A binder for this site has to satisfy two kinds of chemistry at once, because the strands and loops of the surface place aliphatic and aromatic side chains among arginines and other polar groups. Covering the nonpolar parts releases water, but any polar group buried along with them needs a new partner. The target is a secreted protein from Actinomycetes, possibly a single domain of it.

Target sequence: MRKLRPSGRLRALSGLLAAGALIAGLTGTTAHATESTLRTAPAEIGIQFNPDGDAGQCGGTTGQQWSSNPDFTRPIRIDTDNRSGGCQLAFGIYDPDDTLAGLSLSYRFQASPGGDAGQCGNPGTYQMPIQRFRTFGPSVRIDTDNRAGWCNLAFTVSGRSDVVLDVQFYADGDGGQCVNALPAGQYQSAFAGAPVTVGIDADGRSGGCQLLLRLRRV

Starting binder sequence: VAVDDADLTPDERRVRDMLIKKGGFDPDDLTAEILAFHARFRKSDPNDEAVIRVARYMKQQREAA

Modelled complex:
């Protein structure tokens, strides 16, 4: 009988480890967690945020930043008005151990209905790159002021049910500038079937909008 | 029919009690599968307001279908 015990049994490593058995564990025994798993680096969410004109419009942590659960990214501060230029914004996911197979995480940037499209540059729906090295998707350009409407930024998670994107978005001055915001320290969670949209209506009013992200397994 | 405490983990009981008391959920609507999901969501970051927001959204989706 050379025939292997085919059929869907616990081929050494097959099919068990997500639900309550270790993927590399021994059939019928309690495998050691360390035996069945290699230590993996947590995936990181990244933000790239830079002025393309007056730097005072693009505050908080500028340049690149990367953070892993449980930490949020440090805040970026969007405070655009009629000063020169605006803020360039892009996102990415660093997954050094390839732990996020099947995940799709997009960001969509567009003018609010009936709003001035010129304040929401490079509009579209983009996928965050998920790479074994740190990189970013296409930049969107925030150039809001007292023009009609605002810019919507929407995050959509798909392909997995065990990944969420936590979004903090809050005003640090006039709250009307930050559409669909929560108080500082509170977050909304994007997950499969449940996108999160925030609106950036920054202008010359007091303060701006703070944005922080965290990628989390559940 | 409300799930028996004996069929729930401590984390599932904790999230159930929080959803009833703070979220206003009917115990009969909180199945074992629903509680297991919300317990996992809560375990990664214990934050009652975030859990309640998710639970309300998912309930609306179930009822809209």
């Amino acid at each position: 009988m050379r025939k292997l015990r085919p059929s869907g049994r616990l081929r050494a490593l097959s099919g068990l480890l997500a639900a309550g058995a270790l993927i590399a564990g021994l059939t019928g025994t309690t495998a050691h967690a360390t035996e069945s798993t290699l230590r993996t680096a947590p995936a990181e969410i990244g933000i790239q945020f830079n002025p393309d004109g007056d730097a005072g419009q693009c505050g908080g942590t500028t340049g690149q930043q990367w953070s892993s659960n449980p930490d949020f990214t440090r805040p970026i501060r969007i405070d655009t008005d009629n000063r020169s230029g605006g803020c360039q914004l892009a996102f990415g996911i660093y997954d050094p151990d390839d732990t996020l197979a099947g995940l799709s995480l997009s960001y969509r940037f567009q003018a609010s209905p009936g709003g001035d499209a010129g304040q929401c540059g490079n509009p579209g729906t983009y996928q965050m790159p998920i790479q074994r090295f740190r990189t970013f998707g296409p930049s969107v350009r925030i150039d809001t002021d007292n023009r009609a409407g605002w810019c919507n930024l929407a995050f959509t998670v798909s392909g997995r049910s065990d990944v969420v994107l936590d979004v903090q978005f809050y005003a640090d001055g006039d709250g009307g500038q930050c559409v669909n915001a929560l108080p500082a320290g509170q977050y909304q969670s994007a997950f499969a079937g449940a996108p999160v949209t925030v609106g950036i209506d920054a202008d010359g009013r007091s303060g701006g909008c703070q944005l922080l992200l965290r990628l989390r397994r559940v | 029919v409300a799930v028996d405490d004996a069929d729930l983990t401590p984390d599932e009981r904790r999230v159930r009690d929080m959803l009833i008391k703070k979220g206003g959920f009917d115990p009969d609507d909180l199945t074992a599968e629903i509680l297991a999901f919300h317990a996992r969501f809560r375990k990664s970051d214990p934050n009652d307001e975030a859990v309640i927001r998710v639970a309300r959204y998912m309930k609306q989706q179930r009822e809209a279908a």

All structures and binding changes described here are computational predictions rather than experimental observations. Each trial mutates the current lead, initially the starting binder, and is compared with it.

Trial 1, D45Y+R53H, gives a large predicted loss. In the current lead, the loop residue Asp45 forms a salt bridge with target Arg214 and a hydrogen bond with Tyr187, while binder Arg53 rests against target Leu182 and bonds to the Tyr187 backbone. The variant cannot be placed reliably on the target, and the effects of the two mutations cannot be separated.

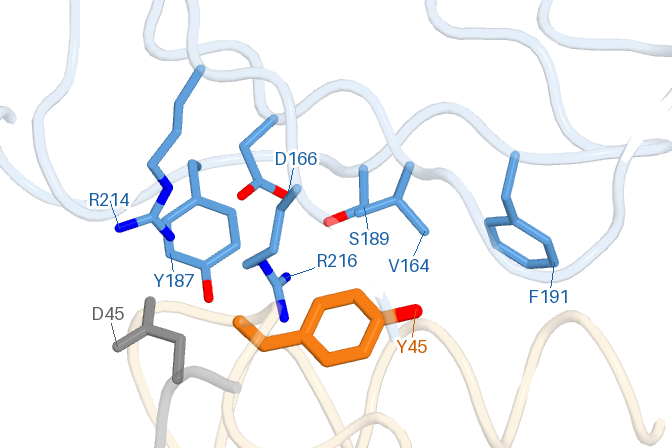
D45Y overlaid on the earlier pose near target Tyr187, Arg214 and Arg216, with the old side chain gray, the new one orange and target residues blue. Here and below, any dashes link polar atoms that lie close in one sampled model; the description keeps to bonds found in a majority of the models.

In trial 2, S44Q+E49Y, computed binding goes down sharply. Binder Ser44 in helix 2 and Glu49 in helix 3 originally hydrogen-bond to target Arg216 and Gln186, respectively. Both replacements are larger and may not fit those pairings, but the variant yields no dependable structure to check.

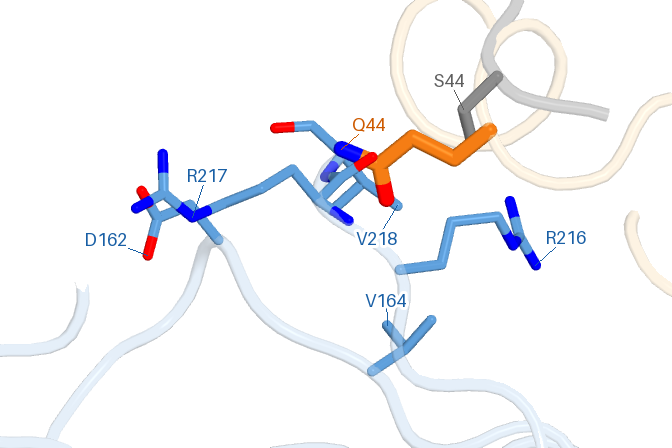
S44Q overlaid on the earlier pose near target Val164, Arg216 and Val218.

Trial 3, K22H+S44N, also brings a large predicted loss. Binder Lys22 in helix 1 has no persistent target contact, so suspicion falls on disturbing the bond from Ser44 to target Arg216. Neither mutation is tested alone, however, and the binding mode becomes uncertain.

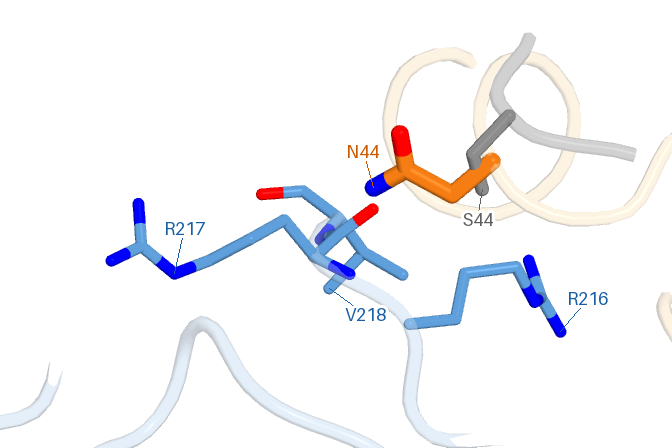
S44N overlaid on the earlier pose beside target Arg216, Arg217 and Val218.

With E49S in trial 4, computed binding falls steeply. Serine is uncharged and probably too short to reproduce the hydrogen bond from Glu49 to target Gln186. This single mutation is enough to leave the complex poorly defined.

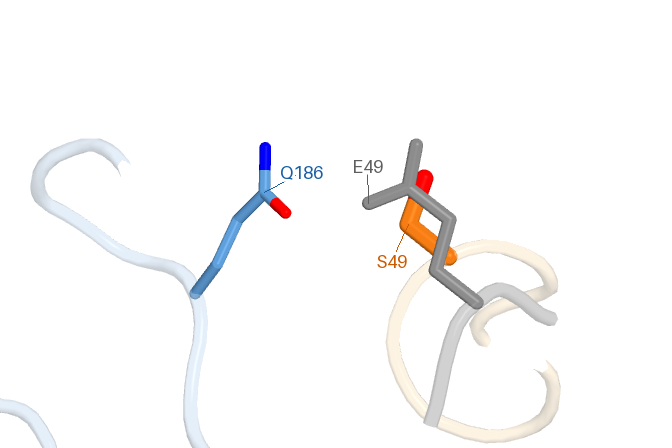
E49S beside target Gln186.

Trial 5, E49N, produces another large predicted loss, and the binder has no clear placement. Asparagine can hydrogen-bond, so polarity alone appears insufficient opposite target Gln186. The length of glutamate, its charge or both may matter.

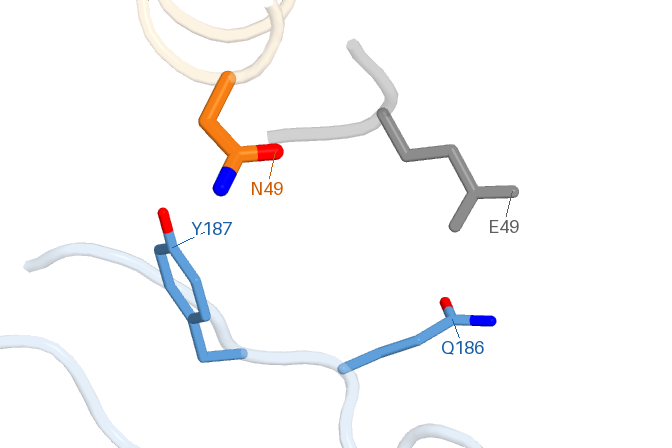
E49N overlaid on the earlier pose near target Gln186 and Tyr187.

In trial 6, F41L, computed binding goes up. Phe41 in helix 2 lies against target Val164 and Ser189, whereas leucine contacts Val164 and Val218 and keeps the backbone hydrogen bond to Arg216. The smaller, branched side chain may fit better between the two valines. Binder Tyr57 also moves its hydrogen bond from the backbone of target Gly193 to that of Pro195. This variant becomes the current lead.

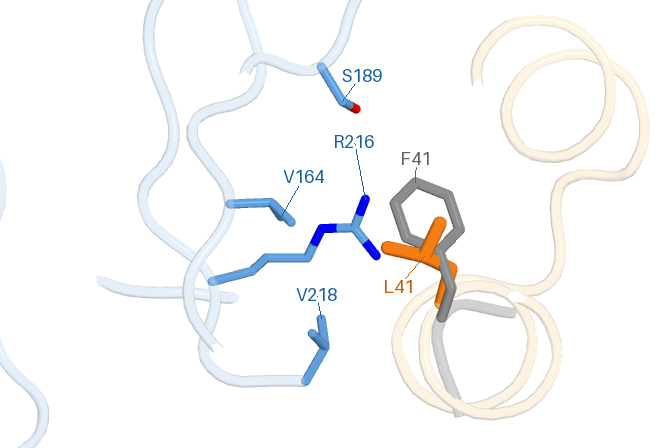
F41L among target Val164, Ser189, Arg216 and Val218.

Trial 7, R40S+D45E, sends computed binding far down, with no trustworthy arrangement of the two chains. Serine removes most of the side chain that touches target Val218. Glutamate keeps the charge at binder position 45, but its extra methylene may misalign the bonds to target Arg214 and Tyr187. Either mutation could be responsible.

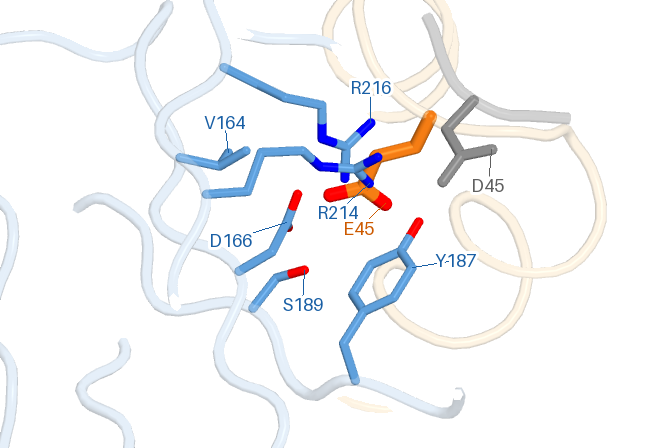
D45E overlaid on the earlier pose near target Tyr187, Arg214 and Arg216.

Trial 8, V54I+M58R, yields a large predicted gain. Both original helix 3 residues contact target Phe191, and both replacements still do, with Ile54 also reaching target Ser189. Binder Phe37 gains contacts with target Val164 and Val218. Fuller coverage of the surface is a plausible cause, although neither mutation can be credited alone. Both join F41L in the current lead.

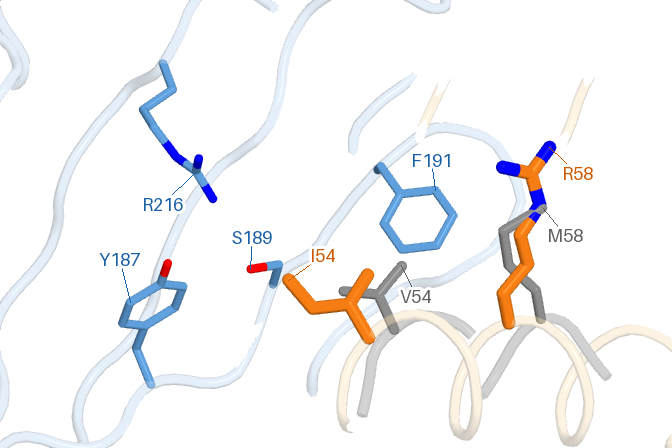
V54I+M58R near target Tyr187, Ser189 and Phe191.

R53L, in trial 9, causes a large predicted loss. Arg53 in the current lead lies along target Leu182 and hydrogen-bonds to Gln186 and the Tyr187 backbone. Leucine holds no lasting contact, and the binder shifts on the target. The position seems to need reach and hydrogen-bond donors that a nonpolar side chain cannot supply.

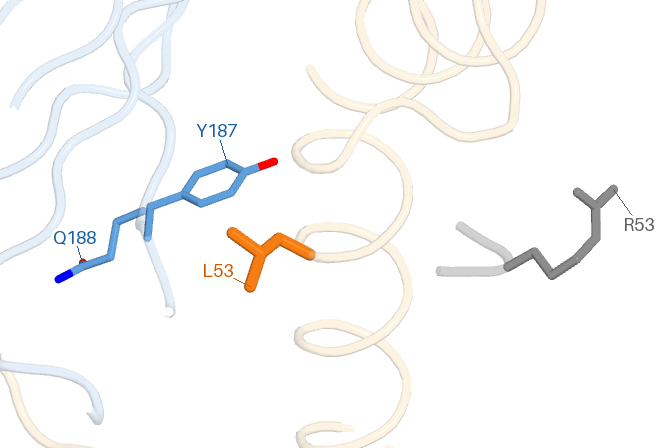
R53L near target Tyr187 and Gln188, with the old binder overlaid on the new pose.

Trial 10 repeats E49S in the current lead, and computed binding again drops steeply. Without Glu49 to pair with target Gln186, the docking is once more unresolved. The packing added since trial 4 apparently cannot compensate.

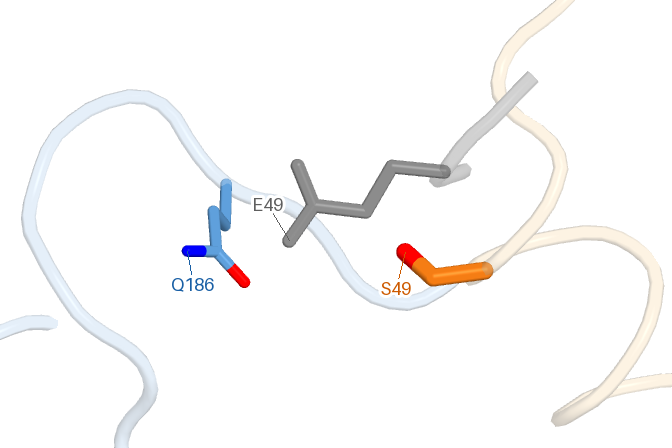
E49S with target Gln186.

In trial 11, R58W leaves computed binding essentially unchanged. Tryptophan contacts target Phe191 as arginine does, and binder Ser44 and Asp45 pick up packing against target Arg216 without evident benefit. Methionine, arginine and tryptophan all reach Phe191, which suggests that this contact needs no particular end group. Arg58 is retained.

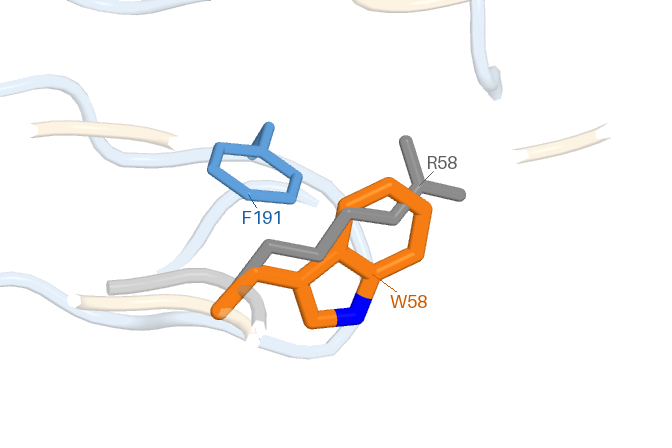
R58W beside target Phe191.

Trial 12, E63D, is predicted to be about neutral. Neither acid at this helix 3 position engages the target steadily, which fits the outcome. Elsewhere, binder Ser44 gains packing against target Arg216, while binder Phe37 loses its contact with target Val218. The current lead keeps Glu63.

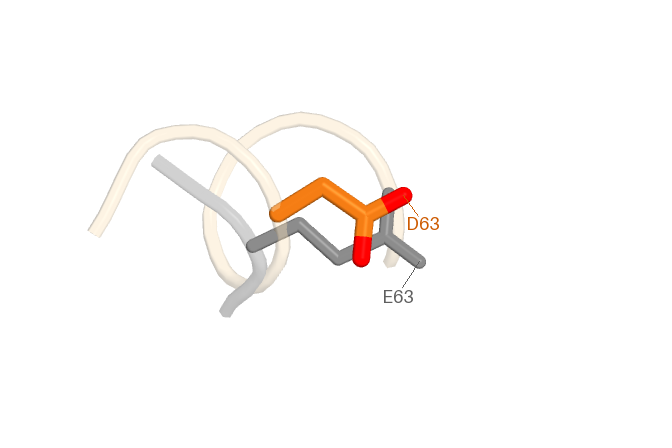
E63D, with no target residue close enough to draw.

D45Y alone, in trial 13, gives a large predicted loss. A bulky neutral ring replaces the carboxylate that pairs with target Arg214 and Tyr187, and no reliable complex emerges. This mutation could therefore account for trial 1, although that does not show R53H to be harmless.

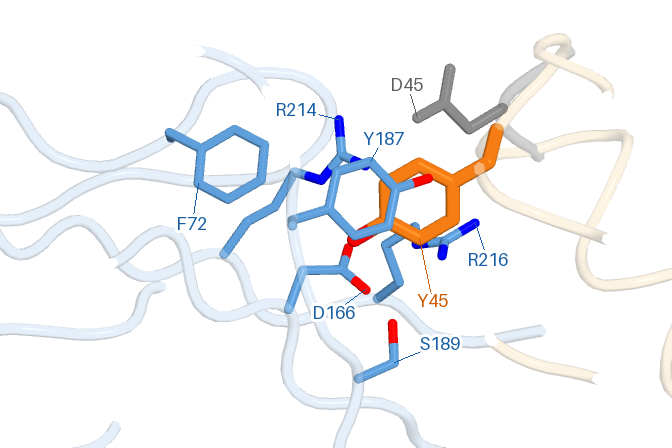
D45Y overlaid on the earlier pose near target Asp166, Tyr187, Arg214 and Arg216.

In trial 14, A50S, computed binding goes down. Both alanine and serine sit against target Tyr187, so the contacts alone do not explain the loss. One possibility is that the added hydroxyl gives up water without finding a hydrogen-bond partner.

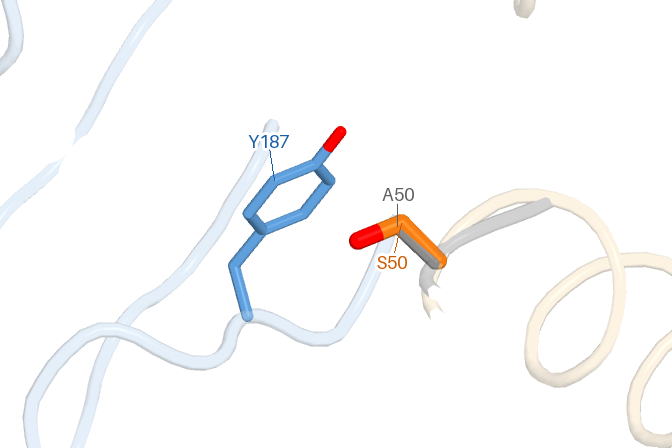
A50S beside target Tyr187.

Trial 15, L41E+E49R, results in a large predicted loss and an undetermined binding mode. One mutation puts a charge where Leu41 touches the nonpolar target Val218, and the other reverses the charge of the residue bonded to target Gln186. Both are plausibly unfavorable, but their shares are unknown.

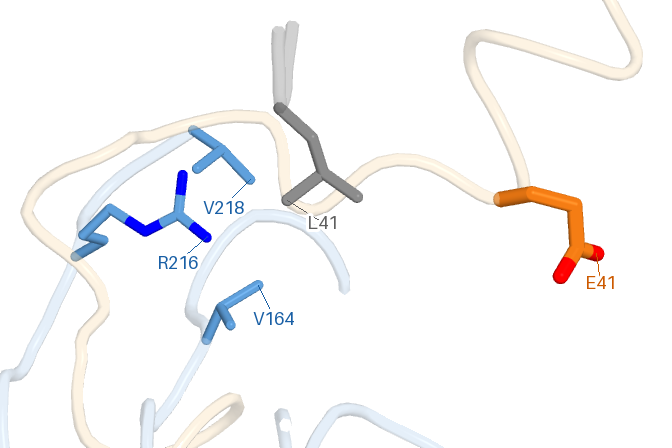
L41E overlaid on the earlier pose among target Val164, Arg216 and Val218.

With D45N in trial 16, computed binding goes down sharply, and the binder's position is again uncertain. Asparagine is nearly the size of aspartate and can still hydrogen-bond, but it cannot form a salt bridge with target Arg214. This is the clearest indication that the negative charge itself matters here.

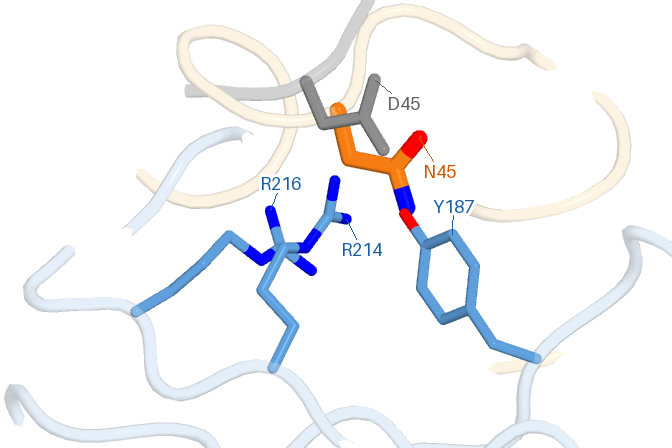
D45N overlaid on the earlier pose beside target Tyr187, Arg214 and Arg216.

Trial 17, Y57L, leads to a large predicted loss. Tyr57 covers Ala194 and Pro195 in a target loop and hydrogen-bonds to the Pro195 backbone, whereas leucine contacts target Phe191 instead. Binder Phe37 also loses target Val164 and Phe191, and binder Arg53 loses target Leu182. New contacts from binder Gln61 to the target Ala192 backbone and from binder Asp45 to target Arg214 do not make up for this. The ring and hydroxyl may help seat the whole binder.

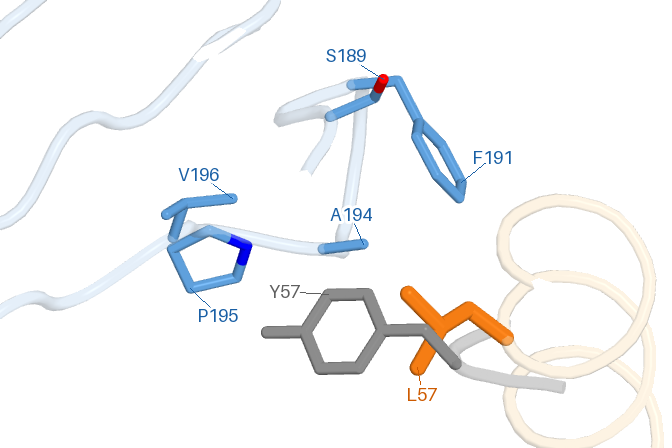
Y57L near target Phe191, Ala194 and Pro195.

The best design of the series is the trial 8 variant, F41L+V54I+M58R, which has a confidently modelled interface and a large predicted gain over the start.

Final binder sequence: VAVDDADLTPDERRVRDMLIKKGGFDPDDLTAEILAFHARLRKSDPNDEAVIRIARYRKQQREAA

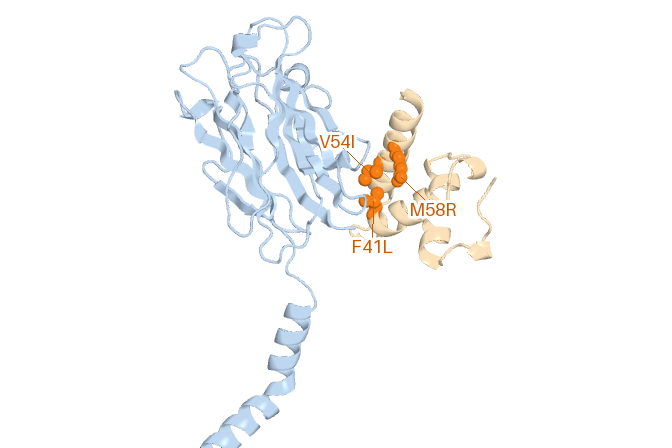
The final complex, with the target pale blue, the binder pale orange and side chains that differ from the start as orange spheres.

The predictions favor a binder that combines closely matched polar contacts with nonpolar packing on either side. The polar set consists of a short acid at binder position 45 for target Arg214 and Tyr187, glutamate at 49 for target Gln186, and arginine at 53 to span target Leu182, Gln186 and the Tyr187 backbone. Serine at 44, facing target Arg216, is also worth keeping, although that evidence comes only from paired mutations.

For packing, the predictions favor leucine over phenylalanine at binder position 41, which joins Phe37 and Arg40 around target Val218. They also favor alanine at 50 against target Tyr187 and tyrosine at 57 over target Ala194 and Pro195. Isoleucine at 54 together with arginine at 58 suits target Phe191, and tryptophan serves about equally at 58. The changes to avoid, each a predicted loss, are neutralizing Asp45, exchanging Glu49 for a shorter neutral residue, adding a hydroxyl at position 50, and replacing Arg53 or Tyr57 with leucine.